An antibody Fv against a Bacteroidota glyoxalase-family protein

The target, a glyoxalase/bleomycin resistance protein/dioxygenase superfamily protein from Bacteroidota: MFQAVQIRIARPTLRLEALAKFYQMGLGMVLTGQFSDHDGYDGIMLGMPDNKIHLEFTSHTNLKQKDLPRPTKEHLLVLYFDNPANYQKATNRLRGLNCHPVSPENPYWEGKSETYEDPDGWRVVLFNGVFG

The starting antibody: VH: QVQLQQSGPELVKPGVSVKISCKASGYFFTNFKIYWVKQRPGQGLEWIGWIKLGSGETKYNEKFKGKATLTADTSSSTASMQLSSLTSEDSAVYFCARGLENGLHYWGQGTSVTVSS VL: DIVLTQSPASLAVSLGQRATISCRASESVEDDGDIYINWYQQKPGQPPKLLIYRDSILRSGIPARFSGSGSRTDFTLTINPVEADDVATYYCQQSLKLPLTFGSGTKLEIK

The two are predicted to dock like this:
């Protein structure tokens, strides 16, 4: 039985301000925490309203561009929407921030979803429907 | 949003001291560096030093040691700079700024200090 | 101290054209492949506004017509196309070594 009660996905970045804009203002995630110069790290935490799943982005004082993780076009965060109106609100917010969808690498995602790249090139799929 | 609000302009006589404040707001409490920058008319920008708001740790540009003293009050999220033994060379606009990712992303509105005889 | 020399001291550019501003460092501002040059725009009575950091990272909210490039000691801010709102003084700044230092500034005007 899977007994973990929260999921955190963390990545380093040199674009904290841009990521906060994309995930908070664009996708509507909740800013649940922020820290600065904690053992050399600046960071933000953005979560779902219940905070069972959240993202953490960090930038260490010594972070080099060569040490940034680099996504492939198939490293995806998939967000499922059970209400078409909420799906449309999310895509409209991203379009309002001048974020435009890109073609998915896996054609499975065509037709019912839109794929976006965050400021670091990591892909987020907004899917108009639920899994199962 | 991060905001840095500086204290108002100062008109002072030579030889006295002045204290400039910089209050941070907009996000949760954070322990971050506040940078101080001087700009004289017709001259560029000079870095004075920084202070870590949470710990009070400082670094100074050697040029400003003895002139500037940086302090912090973590309970009010306020950094302060005291300029001592003022001369006409100290007449300038002074900015506080918050660094992020090796750039100065957020700036206060500036505090004008005028030293007149 | 790392001295940053900007050129030209001022330039006038027609609307819609390209403006190019140079910044030269007295020693390398590169460490392990990363470049520590920032660019700021400043209008009269306002604080500096960060445009570009780490040589080429465009700050969130800054138009893509601003770009930075360069290597080791020679760096360029490019504005293309120039718009009326771009009338300002531009400063480069290095953040590799203390003390942090700024360039002398370049005034951009519309001719």
């Amino acid at each position: 039985m899977f007994q973990a009660v929260q999921i955190r996905i963390a990545r380093p970045t040199l674009r904290l301000e841009a990521l906060a804009k994309f995930y908070q203002m664009g996708l509507g995630m909740v800013l649940t925490g922020q820290f600065s110069d904690h053992d050399g790290y600046d960071g933000i935490m953005l979560g779902m309203p219940d905070n069972k799943i959240h993202l953490e982005f960090t930038s260490h004082t010594n972070l080099k561009q060569k040490d940034l993780p680099r996504p492939t076009k198939e490293h995806l965060l998939v967000l499922y929407f059970d209400n078409p109106a909420n799906y449309q609100k999310a895509t409209n917010r991203l379009r309002g921030l001048n974020c435009h969808p890109v073609s998915p690498e896996n054609p499975y995602w065509e037709g019912k979803s839109e794929t976006y790249e965050d400021p670091d090139g990591w892909r987020v799929v907004l899917f108009n429907g639920v899994f199962g | 949003q991060v905001q840095l609000q500086q204290s108002g302009p100062e008109l002072v006589k030579p030889g006295v001291s002045v204290k400039i404040s910089c209050k941070a707001s907009g996000y949760f409490f954070t322990n971050f560096k506040i940078y101080w920058v001087k700009q004289r008319p017709g001259q560029g920008l000079e870095w004075i030093g920084w202070i870590k708001l949470g710990s009070g740790e400082t670094k100074y540009n050697e040029k400003f040691k003895g002139k500037a003293t940086l302090t912090a009050d973590t309970s009010s999220s306020t950094a302060s700079m005291q300029l001592s033994s003022l001369t006409s060379e100290d007449s300038a606009v002074y900015f506080c700024a918050r660094g992020l990712e090796n750039g100065l992303h957020y700036w206060g509105q500036g505090t004008s200090v005028t030293v007149s005889s | 101290d790392i001295v940053l020399t900007q050129s030209p001291a001022s330039l006038a550019v027609s609307l819609g054209q390209r403006a190019t501003i140079s910044c030269r460092a007295s020693e390398s501002v590169e460490d392990d492949g990363d470049i520590y040059i920032n660019w700021y725009q400043q209008k009269p009575g306002q604080p500096p506004k960060l445009l570009i950091y780490r040589d080429s990272i465009l700050r969130s909210g800054i138009p893509a017509r601003f770009s930075g490039s360069g290597s080791r000691t020679d760096f360029t801010l490019t504005i293309n196309p120039v718009e009326a709102d771009d009338v300002a003084t531009y400063y480069c700044q290095q953040s590799l070594k203390l003390p942090l230092t700024f360039g002398s500034g370049t005034k951009l005007e519309i001719k």

The site includes the target's T13–R15 loop and the helix after it, strand residues such as Q34, S36, D37 and S59, and the lysine-rich L63–K66 stretch. VH lies mainly against the strands and reaches R15–E17, while VL meets L14–A18 and the lysines. Antibody residues are labelled VH or VL and numbered sequentially along each chain; unlabelled residues belong to the target.

Each variant is built on the running best, initially the starting antibody, and compared with it. All structures and binding effects here are computed, and only experiments could confirm them.

1. VL L58Y puts an aromatic ring at a CDR-L2 position whose leucine only grazes R15. The modelled interface deteriorates sharply. Tyrosine does no more with R15, and the changes appear across the site: VH F28 picks up K21, Q24 and M25, while VH Y27 loses L31, VH F32 loses S36 and VH E101 loses its hydrogen bond to the R15 backbone. The local contacts do not explain why.

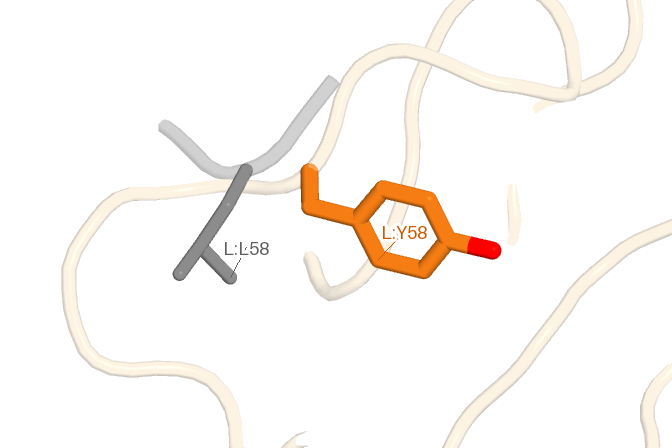
VL L58Y, with the old side chain gray and the new one orange; target residues, blue in these close-ups, are too distant to appear here. Dashes in these pictures mark polar contacts in a single prediction; some don't hold up in repeat predictions, and the text doesn't count them.

2. VL R54L replaces a CDR-L2 arginine that rests against L14 and hydrogen-bonds to the L63 backbone. The result is a large deterioration, and the model can no longer place the antibody reliably. Leucine is a plausible neighbour for L14, but it is shorter and has no side-chain donor, so the lost bond to L63 is a likely cause.

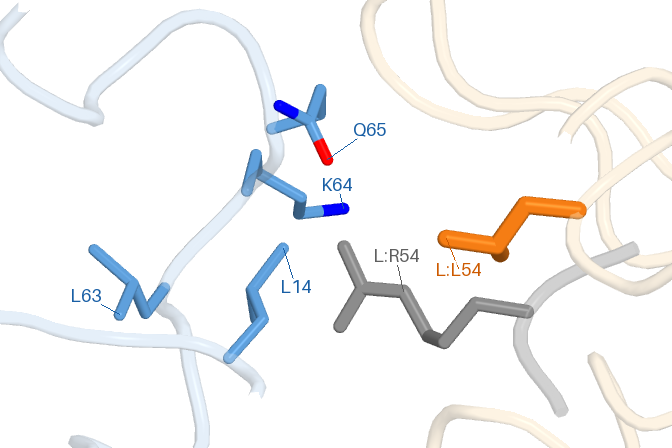
VL R54L beside L14, L63, K64 and Q65.

3. VL S60N enlarges a small CDR-L2 residue that sits against A18. The modelled interface deteriorates. Asparagine touches both E17 and A18, but VH Y27 loses L31. Extra bulk against the helix may nudge the antibody away from a contact elsewhere.

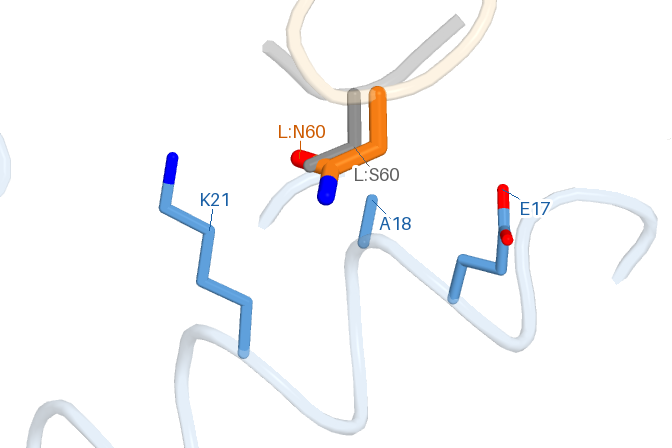
VL S60N near E17, A18 and K21.

4. VH F32N and VH R98N come together. The CDR-H1 phenylalanine packs against S36, which the CDR-H3 arginine just brushes. The modelled interface improves, and this variant becomes the running best. VH N32 touches S36 only lightly and VH N98 has no lasting target contact, while VH Y106 now packs against E17. Smaller side chains may let the loops settle better, though neither swap can be credited alone.

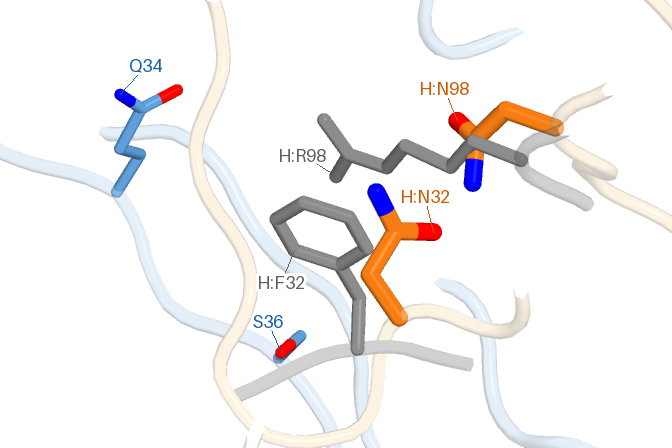
VH F32N and VH R98N with Q34 and S36.

5. VL Y53P and VL I57Y change a framework tyrosine that hydrogen-bonds to the L14 backbone and a CDR-L2 isoleucine that lies against L14 and R15. The modelled interface deteriorates badly, leaving no dependable binding arrangement. Proline cannot supply the tyrosine's hydroxyl and may distort the framework, while a ring at VL 57 may fit the loop poorly. Either could be responsible.

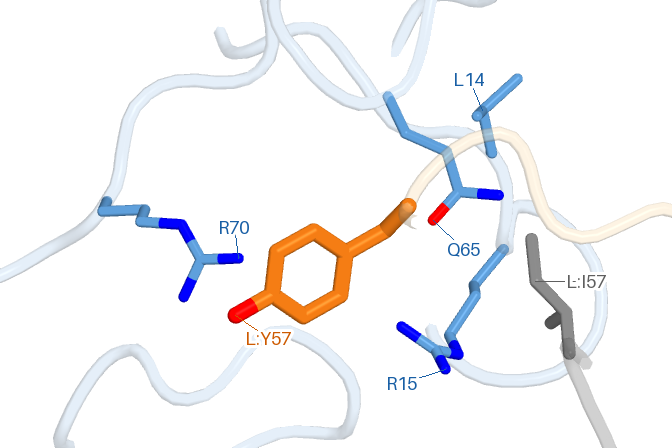
VL I57Y near L14, R15, Q65 and R70, with the variant overlaid on the earlier design's pose.

6. VH N31H and VH L100Q alter a CDR-H1 residue whose backbone hydrogen-bonds to S36 and a CDR-H3 leucine that, in the running best, packs against L16. Together they make the modelled interface deteriorate. The histidine lacks the S36 bond and only skims D37, and the glutamine makes faint contact with L16 and E17. Both positions loosen, so the cost may be shared.

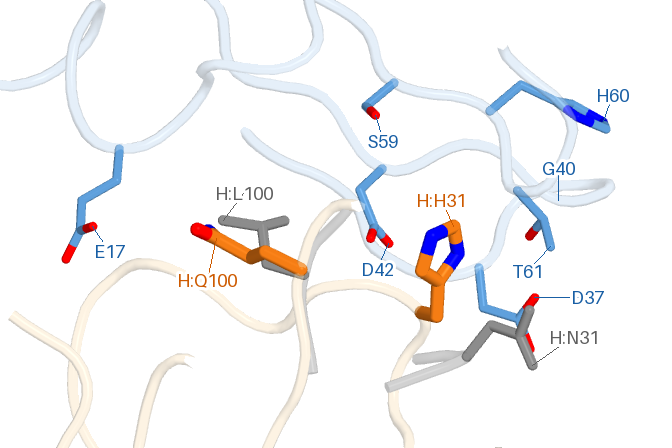
VH N31H and VH L100Q near E17, D37, D42 and S59, with the old binder overlaid on the new pose.

7. VH N31D and VH H105R add charges at the residue bonded to S36 and at a CDR-H3 histidine that hardly reaches E17. A steep deterioration of the modelled interface follows. Yet VH D31 keeps a backbone bond to S36, VH R105 forms a salt bridge with E17, and VH K33 bonds to S36 and pairs with D37. Meanwhile, packing is lost between VH Y106 and E17 and between VL D34 and Q65. These contacts do not readily explain so large a drop, but they show that new salt bridges need not make a better design.

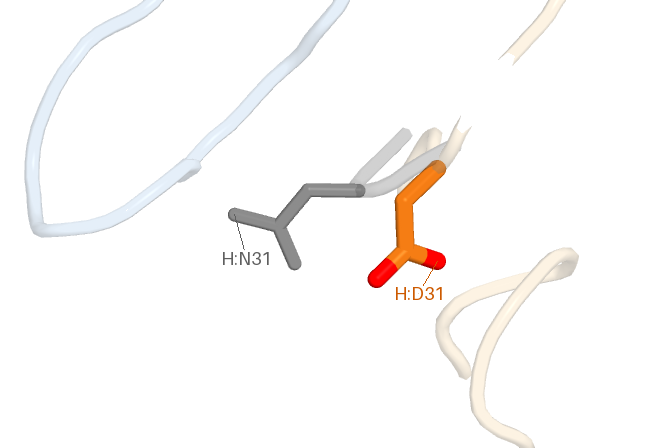
VH N31D, with the old binder overlaid on the new pose and no target residue near enough to draw.

8. VL Y36R replaces the CDR-L1 tyrosine that hydrogen-bonds to K64. The modelled interface deteriorates. Arginine bonds to the T61 backbone instead, and VL D34 loses both its hydrogen bond and its packing with Q65. A positive charge probably sits poorly beside K64 and disturbs the neighbouring contacts.

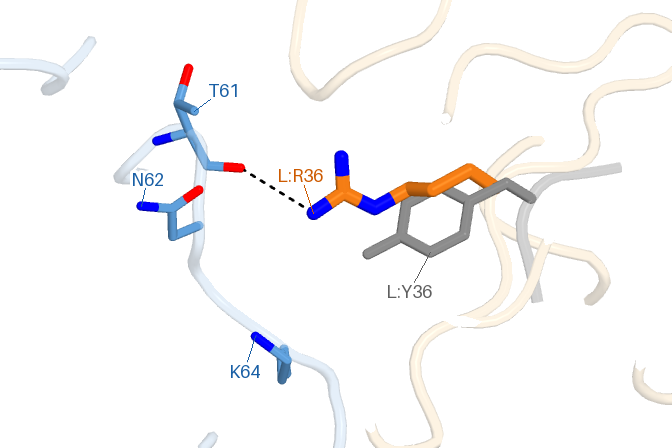
VL Y36R with T61, N62 and K64.

9. VH N31L and VL D34W make two polar positions hydrophobic. The asparagine's backbone bonds to S36, while the CDR-L1 aspartate lies against K64 and Q65 and bonds to the Q65 backbone. The modelled interface deteriorates severely, and the antibody's placement becomes uncertain. Tryptophan may be too bulky and nonpolar for this lysine-rich stretch, but its effect cannot be separated from the leucine's.

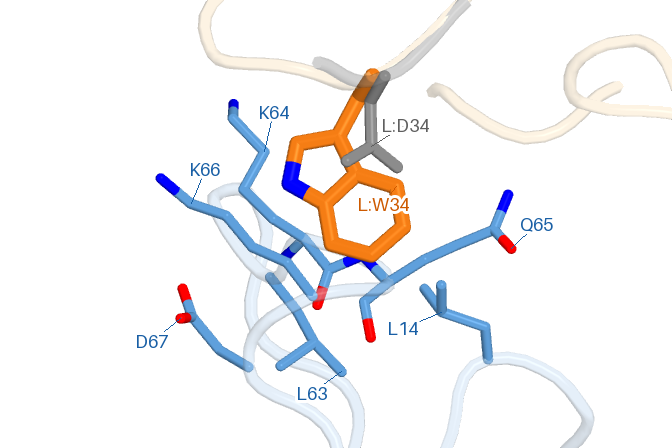
VL D34W along L63–D67 and near L14, with the variant overlaid on the earlier design's pose.

10. VH E101Q removes the charge from a CDR-H3 glutamate that packs against L14 and hydrogen-bonds to the backbone of R15 and L16. The modelled interface improves, making this the running best, with the earlier VH swaps retained. Glutamine keeps those contacts, adds hydrogen bonds to the T13 backbone and to S59, and packs against L16 and S59. The likely reason is that an amide both donates and accepts hydrogen bonds, whereas a carboxylate only accepts. A neutral group should also be easier to bury.

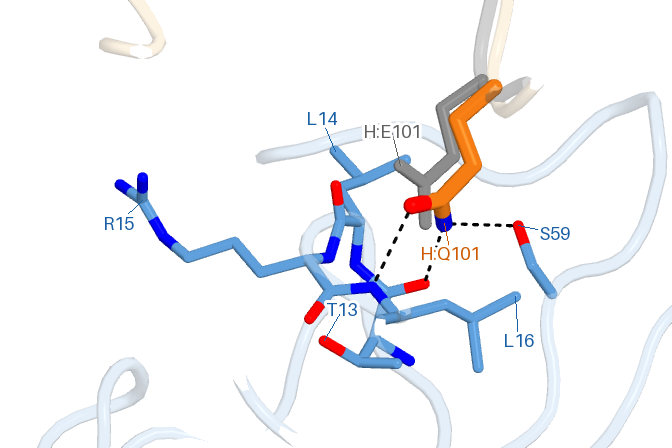
VH E101Q among T13, L14, R15, L16 and S59.

11. VL D32N makes a similar acid-to-amide swap in CDR-L1, where the aspartate forms a salt bridge with K66. Here the modelled interface deteriorates. Asparagine only brushes K64 and K66, and VH F28 loses its contact with E17. Opposite a lysine, the negative charge itself appears to be useful.

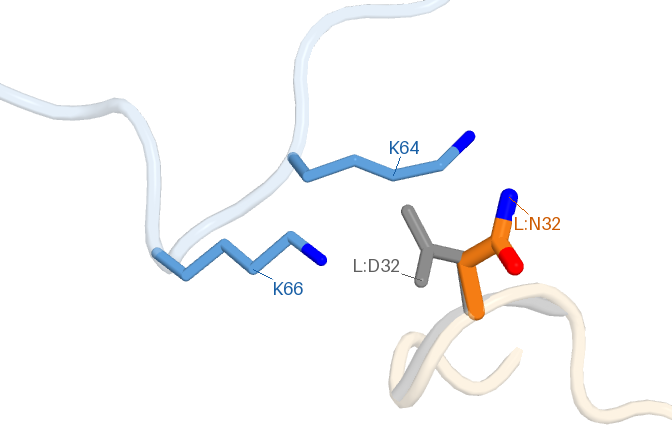
VL D32N facing K64 and K66.

12. VL R54G removes the side chain that contacts L14 and bonds to the L63 backbone. The deterioration is large, with no reliable pose. Glycine adds flexibility as well as leaving a gap, but since leucine fares similarly, the simplest inference is that this position needs arginine's reach and polar tip.

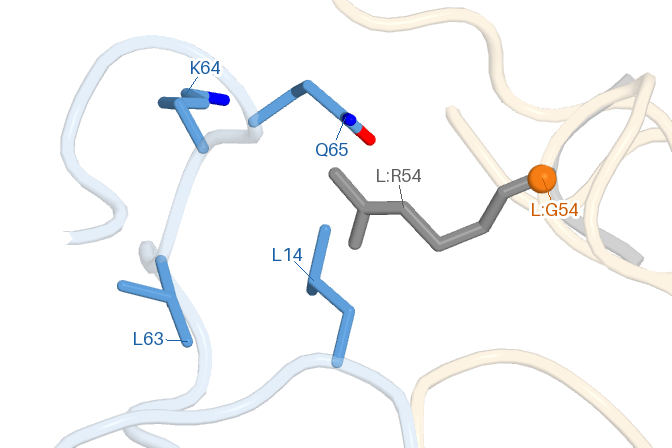
VL R54G beside L14, L63, K64 and Q65.

13. VL I57T and VL L58R change the isoleucine against L14 and R15 and its neighbour, which has no persistent target contact. The modelled interface deteriorates heavily, and the docking is no longer trustworthy. Threonine offers L14 less hydrophobic surface, and arginine could repel R15, but the pair leaves the cause open.

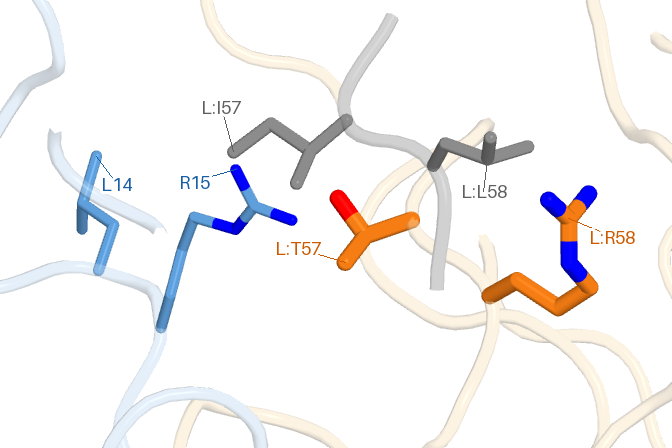
VL I57T and VL L58R next to L14 and R15.

14. VH T30Q and VL I57V lengthen a CDR-H1 residue whose backbone now bonds to S36 and trim the isoleucine against L14 and R15. The modelled interface deteriorates greatly, with no convincing pose. Valine is only one carbon smaller, so either that fit is very exacting or glutamine disrupts the contact with the strand, or both.

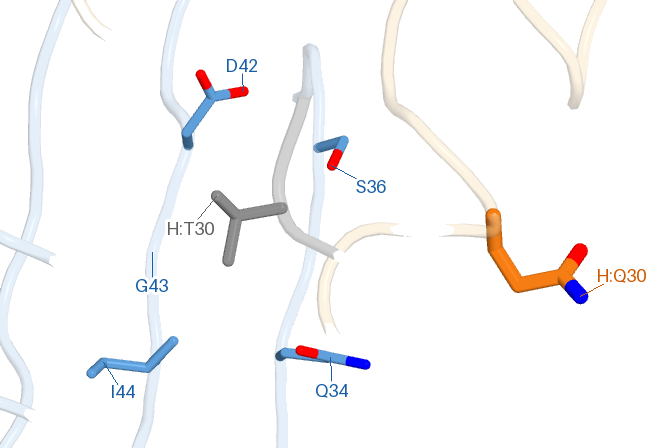
VH T30Q near Q34, S36, D42 and I44, with the variant overlaid on the earlier design's pose.

15. VL D34I and VL Y53E replace the residues that hydrogen-bond to the backbones of Q65 and L14, respectively. The antibody shifts, and the modelled interface deteriorates sharply. Isoleucine scarcely meets Q65, and the new glutamate sits against the like-charged E17. VH N31 gains contacts with S36 and H38, but VH F28 loses E17, VH T30 loses its S36 bond and VH Q101 its T13 bond. Charge repulsion and the missing backbone anchors may both contribute.

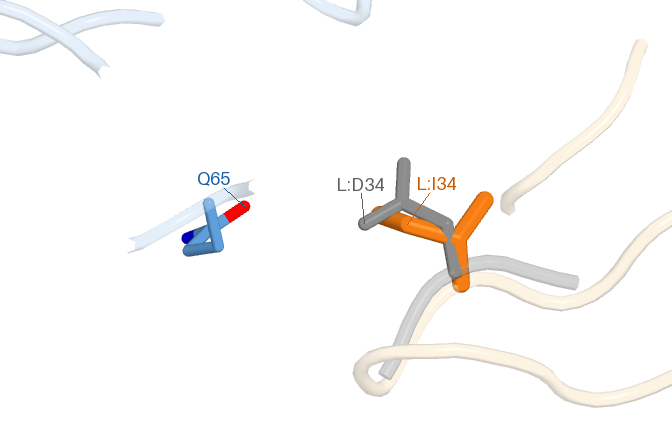
VL D34I near Q65, with the old binder overlaid on the new pose.

16. VH Y106W and VL L58S change a CDR-H3 tyrosine that packs against and hydrogen-bonds to E17, and a leucine with no regular target contact. The modelled interface is essentially unchanged, so the running best stays. Tryptophan keeps the packing without the hydrogen bond, serine stays clear of the target, and VL R59 gains packing against E17. That gain may offset the lost bond.

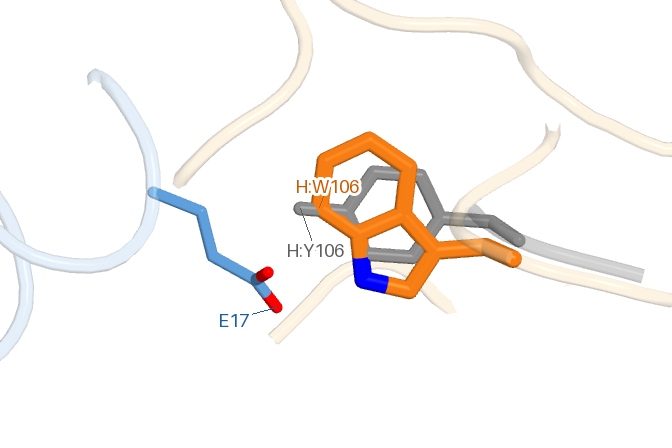
VH Y106W against E17.

17. VH F28I and VH L100E replace a CDR-H1 ring that now contacts E17 and I44 and a leucine that lightly touches L16 and E17. A major deterioration of the modelled interface results. Isoleucine just grazes Q34 and glutamate just grazes L16, while VH Q101 loses its bonds to T13 and R15 and its packing on L14. An acid near E17 may displace CDR-H3, though losing the ring could matter as much.

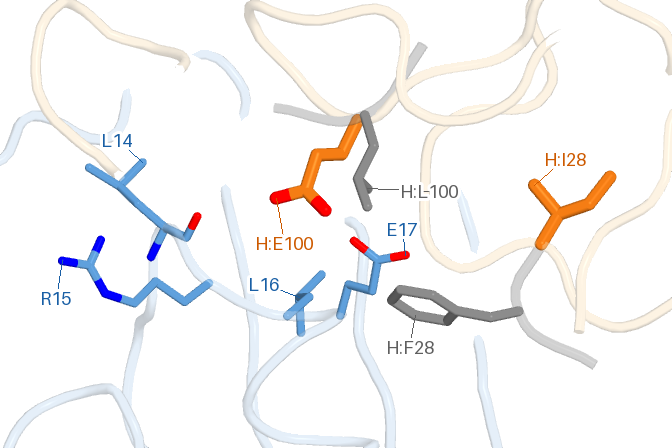
VH F28I and VH L100E near L14–E17, with the old binder overlaid on the new pose.

The best design overall is variant 10, which carries VH F32N, R98N and E101Q and leaves VL unchanged. Its interface is confidently predicted and improves on the start.

The final sequences: VH: QVQLQQSGPELVKPGVSVKISCKASGYFFTNNKIYWVKQRPGQGLEWIGWIKLGSGETKYNEKFKGKATLTADTSSSTASMQLSSLTSEDSAVYFCANGLQNGLHYWGQGTSVTVSS VL: DIVLTQSPASLAVSLGQRATISCRASESVEDDGDIYINWYQQKPGQPPKLLIYRDSILRSGIPARFSGSGSRTDFTLTINPVEADDVATYYCQQSLKLPLTFGSGTKLEIK

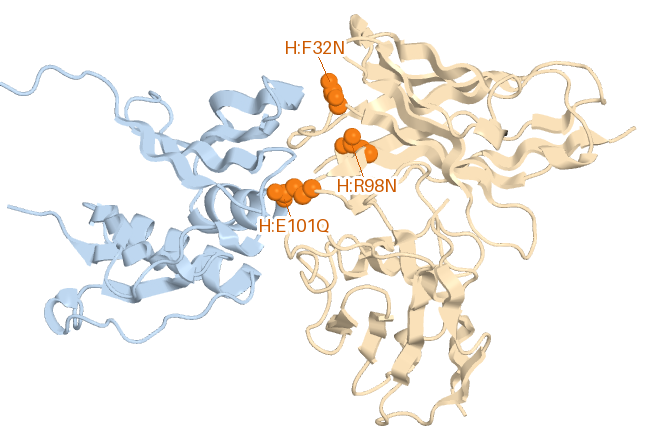
The final complex, with the target pale blue, the binder pale orange and the side chains that differ from the start as orange spheres.

The predictions favor a binder that hydrogen-bonds to this target's exposed backbone. The clearest gain comes from a neutral amide at VH 101, which engages T13, R15, L16 and S59. Single swaps also support a long, polar arginine at VL 54 for L14 and L63, an acid at VL 32 for K66, tyrosine over arginine at VL 36 for K64, and a small residue at VL 60 against A18.

Paired swaps give less certain guidance. They favor asparagines at VH 32 and 98, and keeping VL Y53 and VL I57 against L14, VL D34 against Q65, VH T30 and VH N31 along S36, and the hydrophobic VH F28 and VH L100. Either tyrosine or tryptophan appears acceptable at VH 106. The salt bridges from VH K52 to D37, VL D31 to K64 and VL R59 to E17 are present in both the starting and final models, but are untested.

The predictions argue against acids near E17, positive charge beside K64, tyrosine at VL 58, and giving up backbone hydrogen bonds for hydrophobic side chains or new contacts elsewhere.